The site on this bacterial acyl carrier protein posed a mixed chemical problem: exposed aliphatic side chains lay among carboxylates and arginines. A binder had to cover the greasy surface while accommodating charges of both signs.

Target sequence: MTRDEIFARIADLLVEMFELNRDDITLQSHLVNDLDLDSIDAIDMVVKLQEITGKRVPEDQLRKVRTIADVVDLVQAQLAQA

The starting design, a 72-residue minibinder: MNNNEISEEELEEYLERLIRLFKKLIARNEELLAKLEEAESSEAKIELLSRIKIYSDIFYEEYFDIIKKILQ

Structure prediction before any mutation:
Amino acid sequence: MTRDEIFARIADLLVEMFELNRDDITLQSHLVNDLDLDSIDAIDMVVKLQEITGKRVPEDQLRKVRTIADVVDLVQAQLAQA
Amino acid sequence: MNNNEISEEELEEYLERLIRLFKKLIARNEELLAKLEEAESSEAKIELLSRIKIYSDIFYEEYFDIIKKILQ
Repeated sequence: MTRDEIFARIADLLVEMFELNRDDITLQSHLVNDLDLDSIDAIDMVVKLQEITGKRVPEDQLRKVRTIADVVDLVQAQLAQA
Repeated sequence: MNNNEISEEELEEYLERLIRLFKKLIARNEELLAKLEEAESSEAKIELLSRIKIYSDIFYEEYFDIIKKILQ
């Protein structure tokens, strides 16, 4: 999947899970500061992504996630680990 | 307002965040524990316990950060 495709899937997921405004979601959006998500919300999102990709995300990588771009990078890395 | 003291507005915001965080952790643990009781394989049980650990670890990190800002 391309980065644009991964971004679109993540944005749709966030709208569904957290009732966010799709227009507020950009690659530069900060999960906490811009989207008002807390650390539990971030884990909820990653857990859902693990169900979709079938790949486990190490906890230390989870702790580094701050922006949507970080989530895209995480998913991209998971998909590269066939 | 003193530079080193938390305002009443800041305190209320931090308390609301903390309460919301606790409620989410409780809900996730209830869901995961119910799944753990129904799990049939060791692999499923270990995965569920791992998920509980991740939520707990991340919760305590944010909890301690918030408490530090309130109590200093």

The structures and every reported effect on binding came from computation, not experiment. Each candidate carried swaps in the binder and was compared with the reference, the best design up to that point.

## Candidate 1: E47D, S50Y

On the binder's second helix, Glu47 formed a salt bridge and Ser50 a hydrogen bond with target Arg56. With both swaps, predicted binding stayed about level, and the starting design remained the reference. Asp47 kept the bridge, while Tyr50 only grazed target Arg56 and Glu59, apparently adding little.

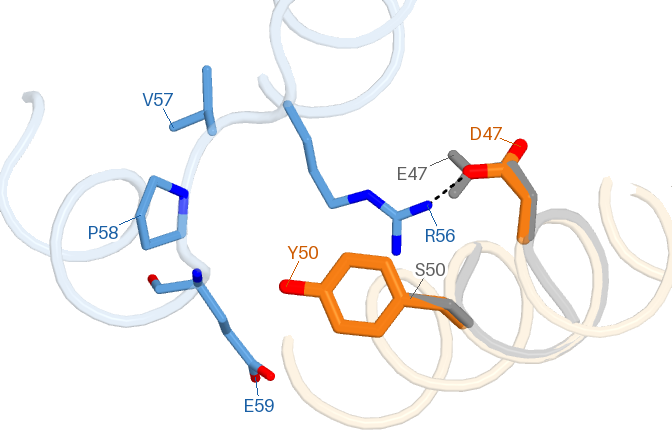
E47D and S50Y near target Arg56 and Glu59, with old side chains gray, new ones orange and target residues blue. Each close-up shows one of several predicted models, with close polar atoms joined by dashes; only those that persist from model to model count as bonds in the text.

## Candidate 2: I46E, R51W, D57E

Along the same helix, Ile46 had no steady partner, Arg51 lay against target Val47, and Asp57 sat near the like-charged target Glu59. This variant was predicted to bind far better and became the reference. Trp51 covered target Ile43, Val47, Gln50 and Leu62, although binder Ile54 left Ile43. Glu57, still near Glu59, reached target Arg63, and Glu46 made no lasting contact. Hydrophobic burial and the new salt bridge plausibly helped, but neither was isolated.

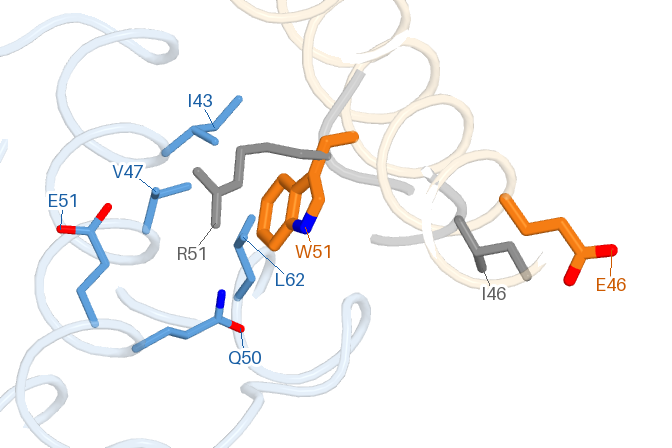
R51W and I46E, with target Ile43, Val47, Gln50 and Leu62.

## Candidate 3: E57K

Glu57 paired with target Arg63 at the price of sitting near Glu59. The verdict on reversing its charge was likely worse binding. Lys57 bridged to Glu59 but faced Arg63, and binder Lys53 lost its own bridge to Glu59. The new lysine seemed merely to compete for an occupied partner.

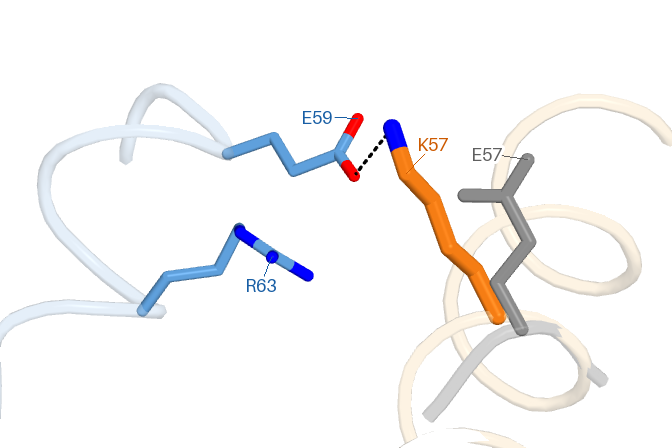
E57K with target Glu59 and Arg63.

## Candidate 4: R28E, E47R, E61D

Arg28, on the first helix, formed a salt bridge with target Asp44, while Glu47 and Glu61 paired with target Arg56 and Arg63. Predicted binding dropped steeply. No reliable pose emerged, but the two charge reversals would presumably have turned attraction into repulsion.

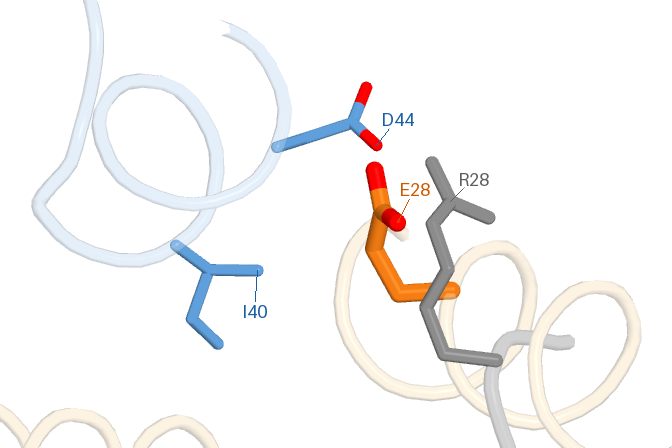
R28E with target Ile40 and Asp44.

## Candidate 5: Y55H

Tyr55, on the second helix, rested on target Ile40 and Ile43 and hydrogen-bonded to Asp44. Next to the reference, the histidine variant was predicted to bind far worse, and its placement was uncertain. A smaller, more polar ring probably could not both cover the isoleucines and reach the carboxylate.

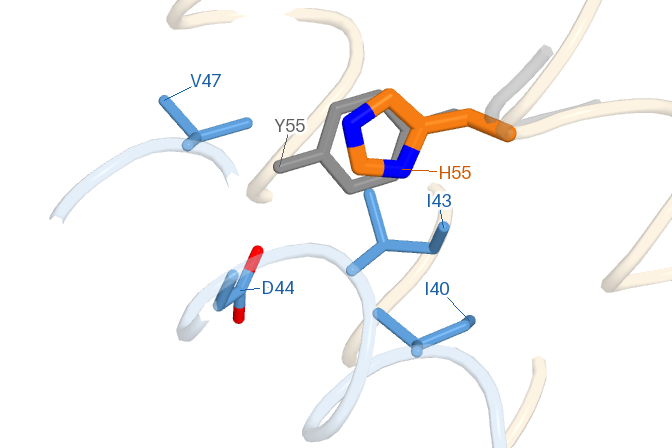
Y55H with target Ile40, Ile43 and Asp44.

## Candidate 6: Y55F, E57D

These swaps removed the hydroxyl that bonded target Asp44 and shortened the acid that reached target Arg63. In short, binding was likely far worse. Phe55 packed against target Ile40, Ile43 and Val47, and binder Ser50 and Trp51 picked up target Arg56, but the Asp44 and Arg63 links were gone. Either loss could have been responsible.

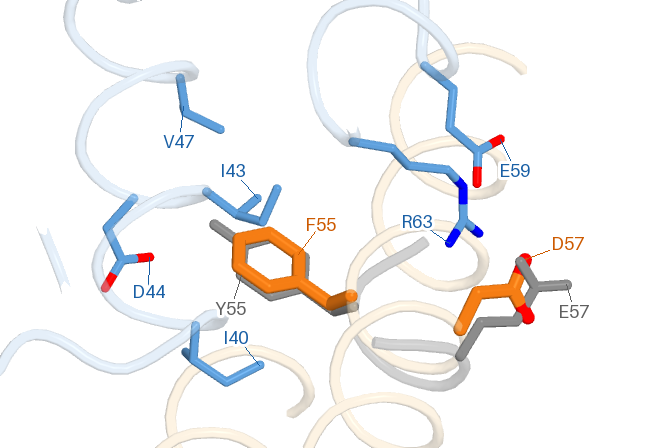
Y55F and E57D with target Ile43, Asp44, Glu59 and Arg63.

## Candidate 7: K24R, F59H

Lys24, on the first helix, bridged target Asp38 and Asp41 and leaned on Ile40, which binder Phe59 just brushed. Modelled binding fell sharply, leaving no trustworthy pose. Arginine might have fitted the aspartates poorly, or histidine might have disturbed the binder's own packing.

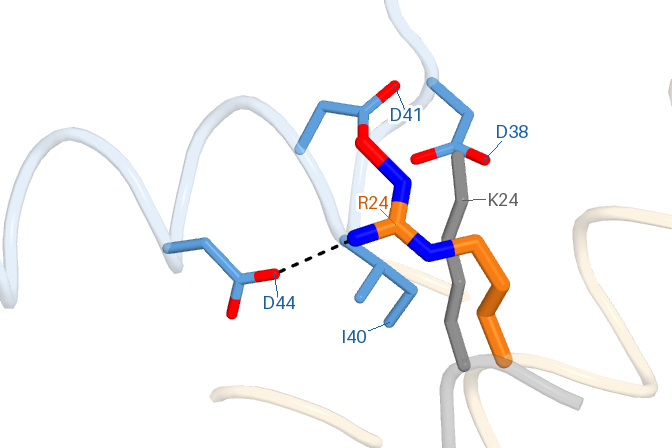
K24R with target Asp38, Ile40 and Asp41.

## Candidate 8: I58F

Ile58, on the second helix, touched target Ser39, Ile43 and Arg63. The phenylalanine variant was predicted to bind better and became the reference. Phe58 kept those partners and added target Leu62 and a backbone hydrogen bond with Ser39. Binder Ile54 regained Ile43, while Trp51 gave up Leu62. The larger ring probably filled this hydrophobic patch more completely.

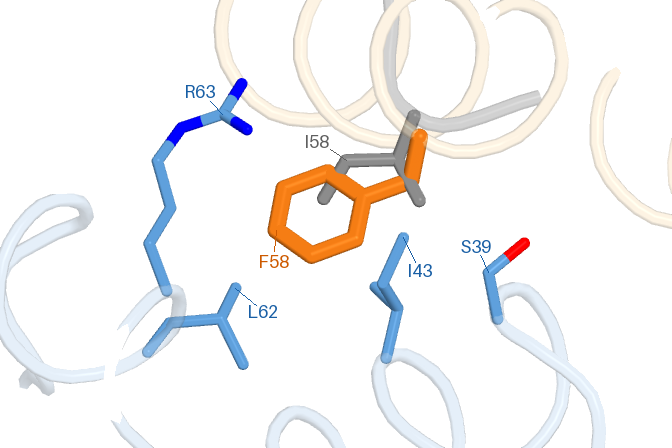
I58F with target Ser39, Ile43, Leu62 and Arg63.

## Candidate 9: L21E, F59N

Leu21, on the first helix, packed against target Asp38, and Phe59 skimmed target Ser39 and Ile40. The upshot was likely far worse binding, with no dependable model of the complex. Glu21 would have put an acid beside an acid, and both swaps removed hydrophobic bulk that may have braced the binder's helices.

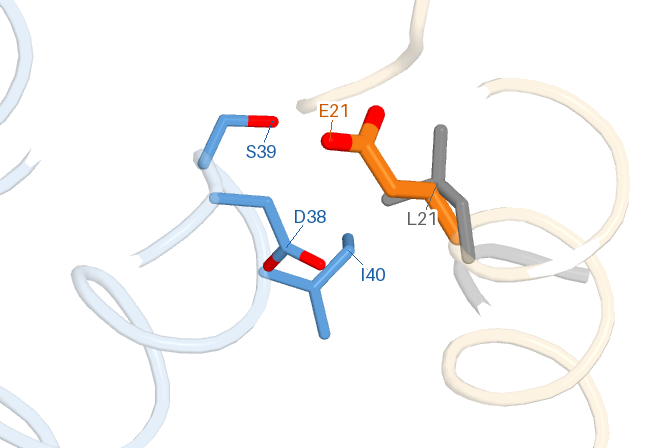
L21E with target Asp38, Ser39 and Ile40.

## Candidate 10: L21V, I54V, E62K

Leu21 touched target Asp38, Ile54 lay on target Ile43 and Glu59, and Glu62 hydrogen-bonded to the backbone and side chain of target Ser39. Predicted binding dropped heavily. Both valines kept their partners and binder Leu25 gained target Ile40, but Lys62 scarcely met Ser39, and Phe58 lost it. Lysine cannot accept hydrogen bonds as a carboxylate does, making it the leading suspect.

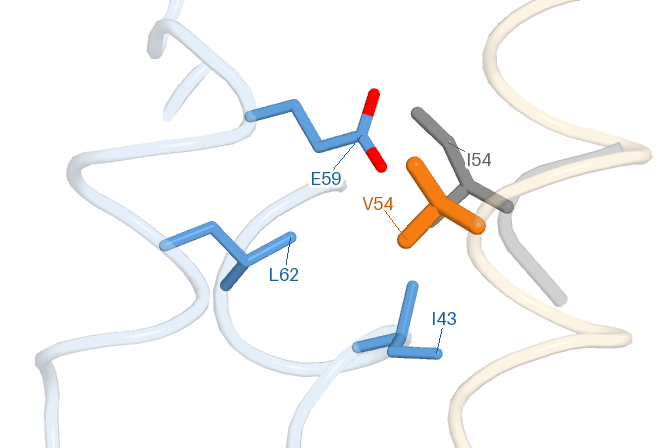
I54V with target Ile43, Glu59 and Leu62.

## Candidate 11: E47Q, E62K

Glu47 paired with target Arg56, and Glu62 held target Ser39. Against the reference, this variant was expected to bind far worse. Gln47 only brushed target Gln50, while Lys62 and the Phe58 backbone made no hydrogen bonds to Ser39. Suspicion of Lys62 grew, though the lost salt bridge could also have mattered.

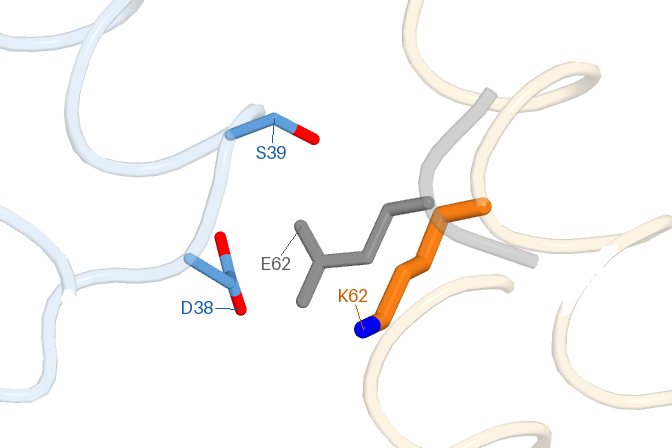
E62K with target Asp38 and Ser39.

## Candidate 12: E61A

Glu61, late in the second helix, formed a salt bridge with target Arg63. The verdict was likely no real change in binding, and the reference stood. Ala61 made no steady contact, so the bridge appeared dispensable, perhaps because binder Glu57 also served Arg63.

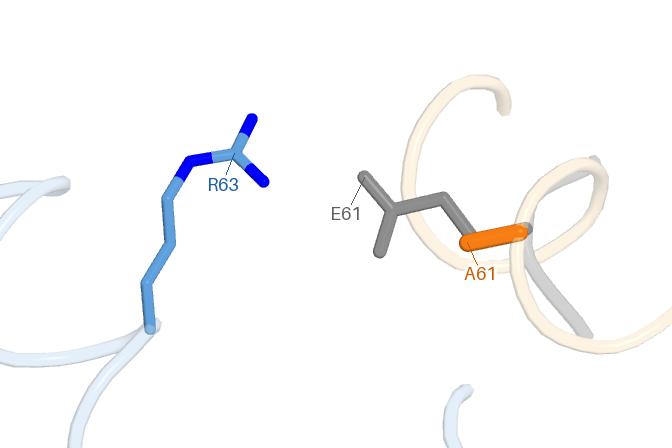
E61A with target Arg63.

## Candidate 13: E47D, Y55V

Glu47 bridged to target Arg56, while Tyr55 spanned target Ile40, Ile43 and Asp44. Computed binding fell a long way. Asp47 kept its bridge, but Val55 reached only Ile43. New contacts from binder Arg20 and Lys24 to target Asp36 and Asp41, respectively, did not compensate. Losing the tyrosine's ring and hydroxyl was the likelier cause.

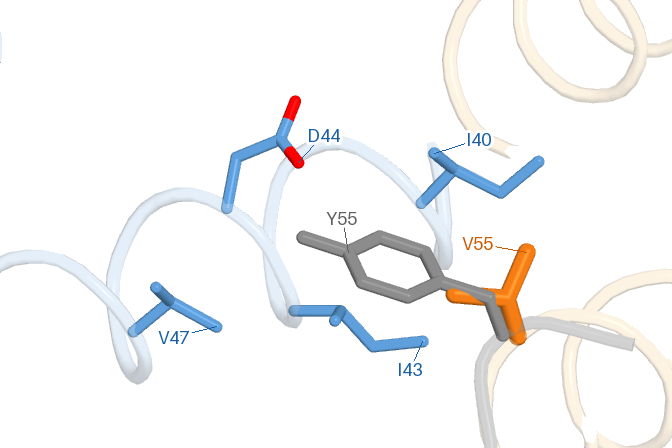
Y55V with target Ile40, Ile43 and Asp44.

## Candidate 14: K24Q, E47K, E57Q

Lys24 paired with target Asp38 and Asp41, Glu47 with Arg56, and Glu57 with Arg63. This variant was predicted to bind far worse than the reference and could not be placed with confidence. Neutralizing two charges and reversing another probably cost complementarity across the site.

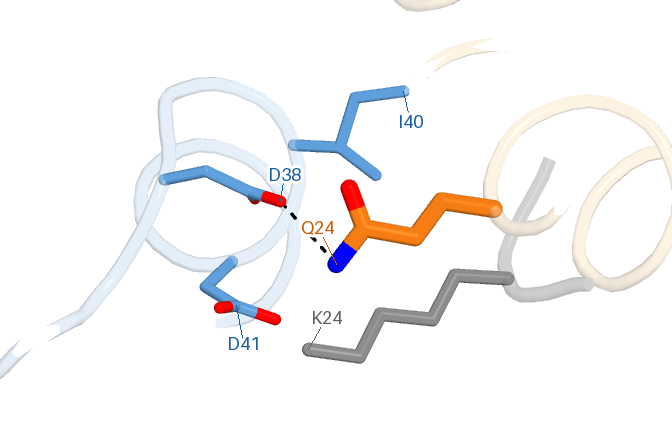
K24Q with target Asp38, Ile40 and Asp41.

## Candidate 15: E47D, S50Y

Glu47 still bridged to target Arg56, while Ser50 now had no steady partner. The result was likely better binding, and this candidate became the reference. Asp47 kept the bridge and hydrogen-bonded to target Gln50. Tyr50 lay on Arg56 and bonded to the target backbone at Val57 and Glu59. Binder Trp51 added target Val46 and a hydrogen bond to Gln50, and Leu25 met target Ile40, although Phe58 left Ser39.

The same swaps had made little predicted difference in candidate 1. The intervening changes, perhaps neighbouring Trp51, may have positioned the tyrosine to engage.

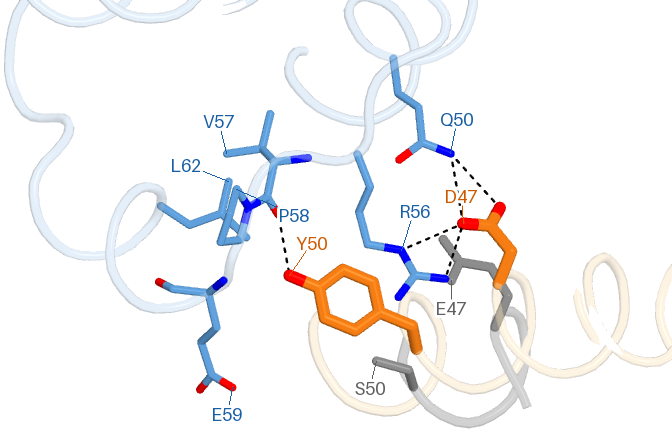
S50Y and E47D with target Gln50, Arg56, Val57 and Glu59.

## Candidate 16: E46Q, K53Y, E62A

Glu46 now formed a salt bridge with target Arg56, Lys53 paired with target Glu59, and Glu62 held target Ser39. Predicted binding dropped. Tyr53 packed and hydrogen-bonded against Glu59, but Gln46 and Ala62 hardly touched their partners, and binder Leu25 lost target Ile40. Tyrosine's contacts seemingly could not replace two salt bridges and the Ser39 hydrogen bonds.

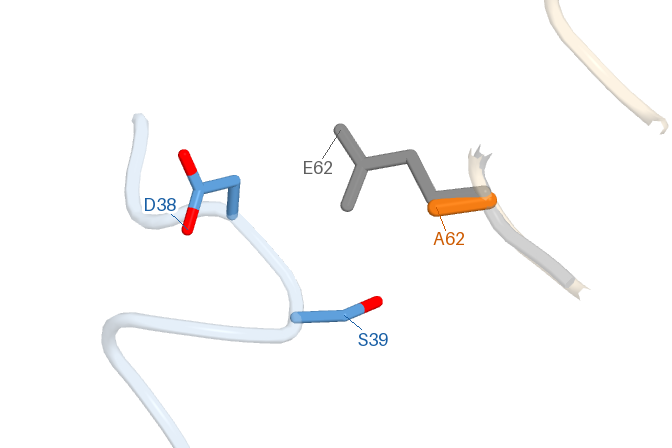
E62A with target Asp38 and Ser39.

## Candidate 17: E57R, F58L

Glu57 bridged to target Arg63, and Phe58 covered target Ile43, Leu62 and Arg63. Beside the reference, this variant was predicted to bind worse. Arg57 paired with target Glu59 at binder Lys53's expense, echoing E57K, while Leu58 and binder Ile54 both lost Leu62. Charge competition and thinner packing may each have contributed.

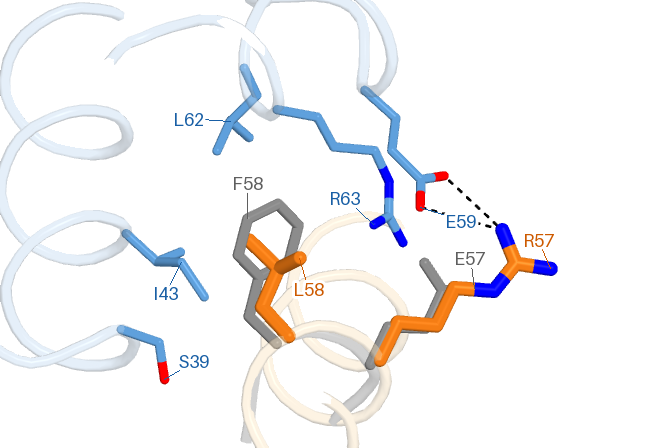
F58L and E57R with target Ile43, Glu59, Leu62 and Arg63.

## What the target asked of a binder

Candidate 15 was the best overall, carrying I46E, E47D, S50Y, R51W, D57E and I58F. Its interface was modelled confidently, and it was predicted to bind far better than the start.

Final sequence: MNNNEISEEELEEYLERLIRLFKKLIARNEELLAKLEEAESSEAKEDLLYWIKIYSEFFYEEYFDIIKKILQ

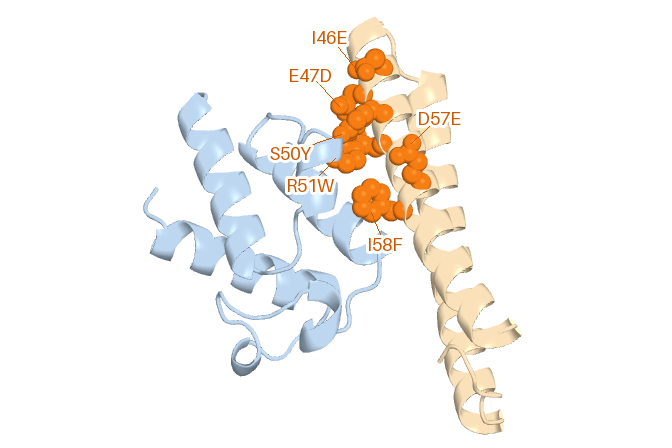
The final complex, with the target pale blue, the binder pale orange and side chains changed from the start as orange spheres.

The predictions favored large aromatics over the target's Ile40, Ile43, Val47 and Leu62: binder Trp51, Phe58 and Tyr55, whose hydroxyl also reached target Asp44. Tyr50 suited the target loop around Arg56, but apparently only with the other swaps in place.

Around that core, they favored binder Lys24 and Arg28 facing target Asp38, Asp41 and Asp44, Lys53 facing Glu59, acids at 46 and 47 facing Arg56, Glu57 reaching Arg63, and Glu62 holding Ser39. Most of these were changed only alongside other swaps, so their individual weights remained uncertain, while Glu61 appeared optional.

The changes to avoid, by these predictions, were a smaller residue at binder position 55, a positive charge at 57 and, less certainly, lysine at 62, reversal of the other paired charges, or polar replacements for Leu21 and Phe59.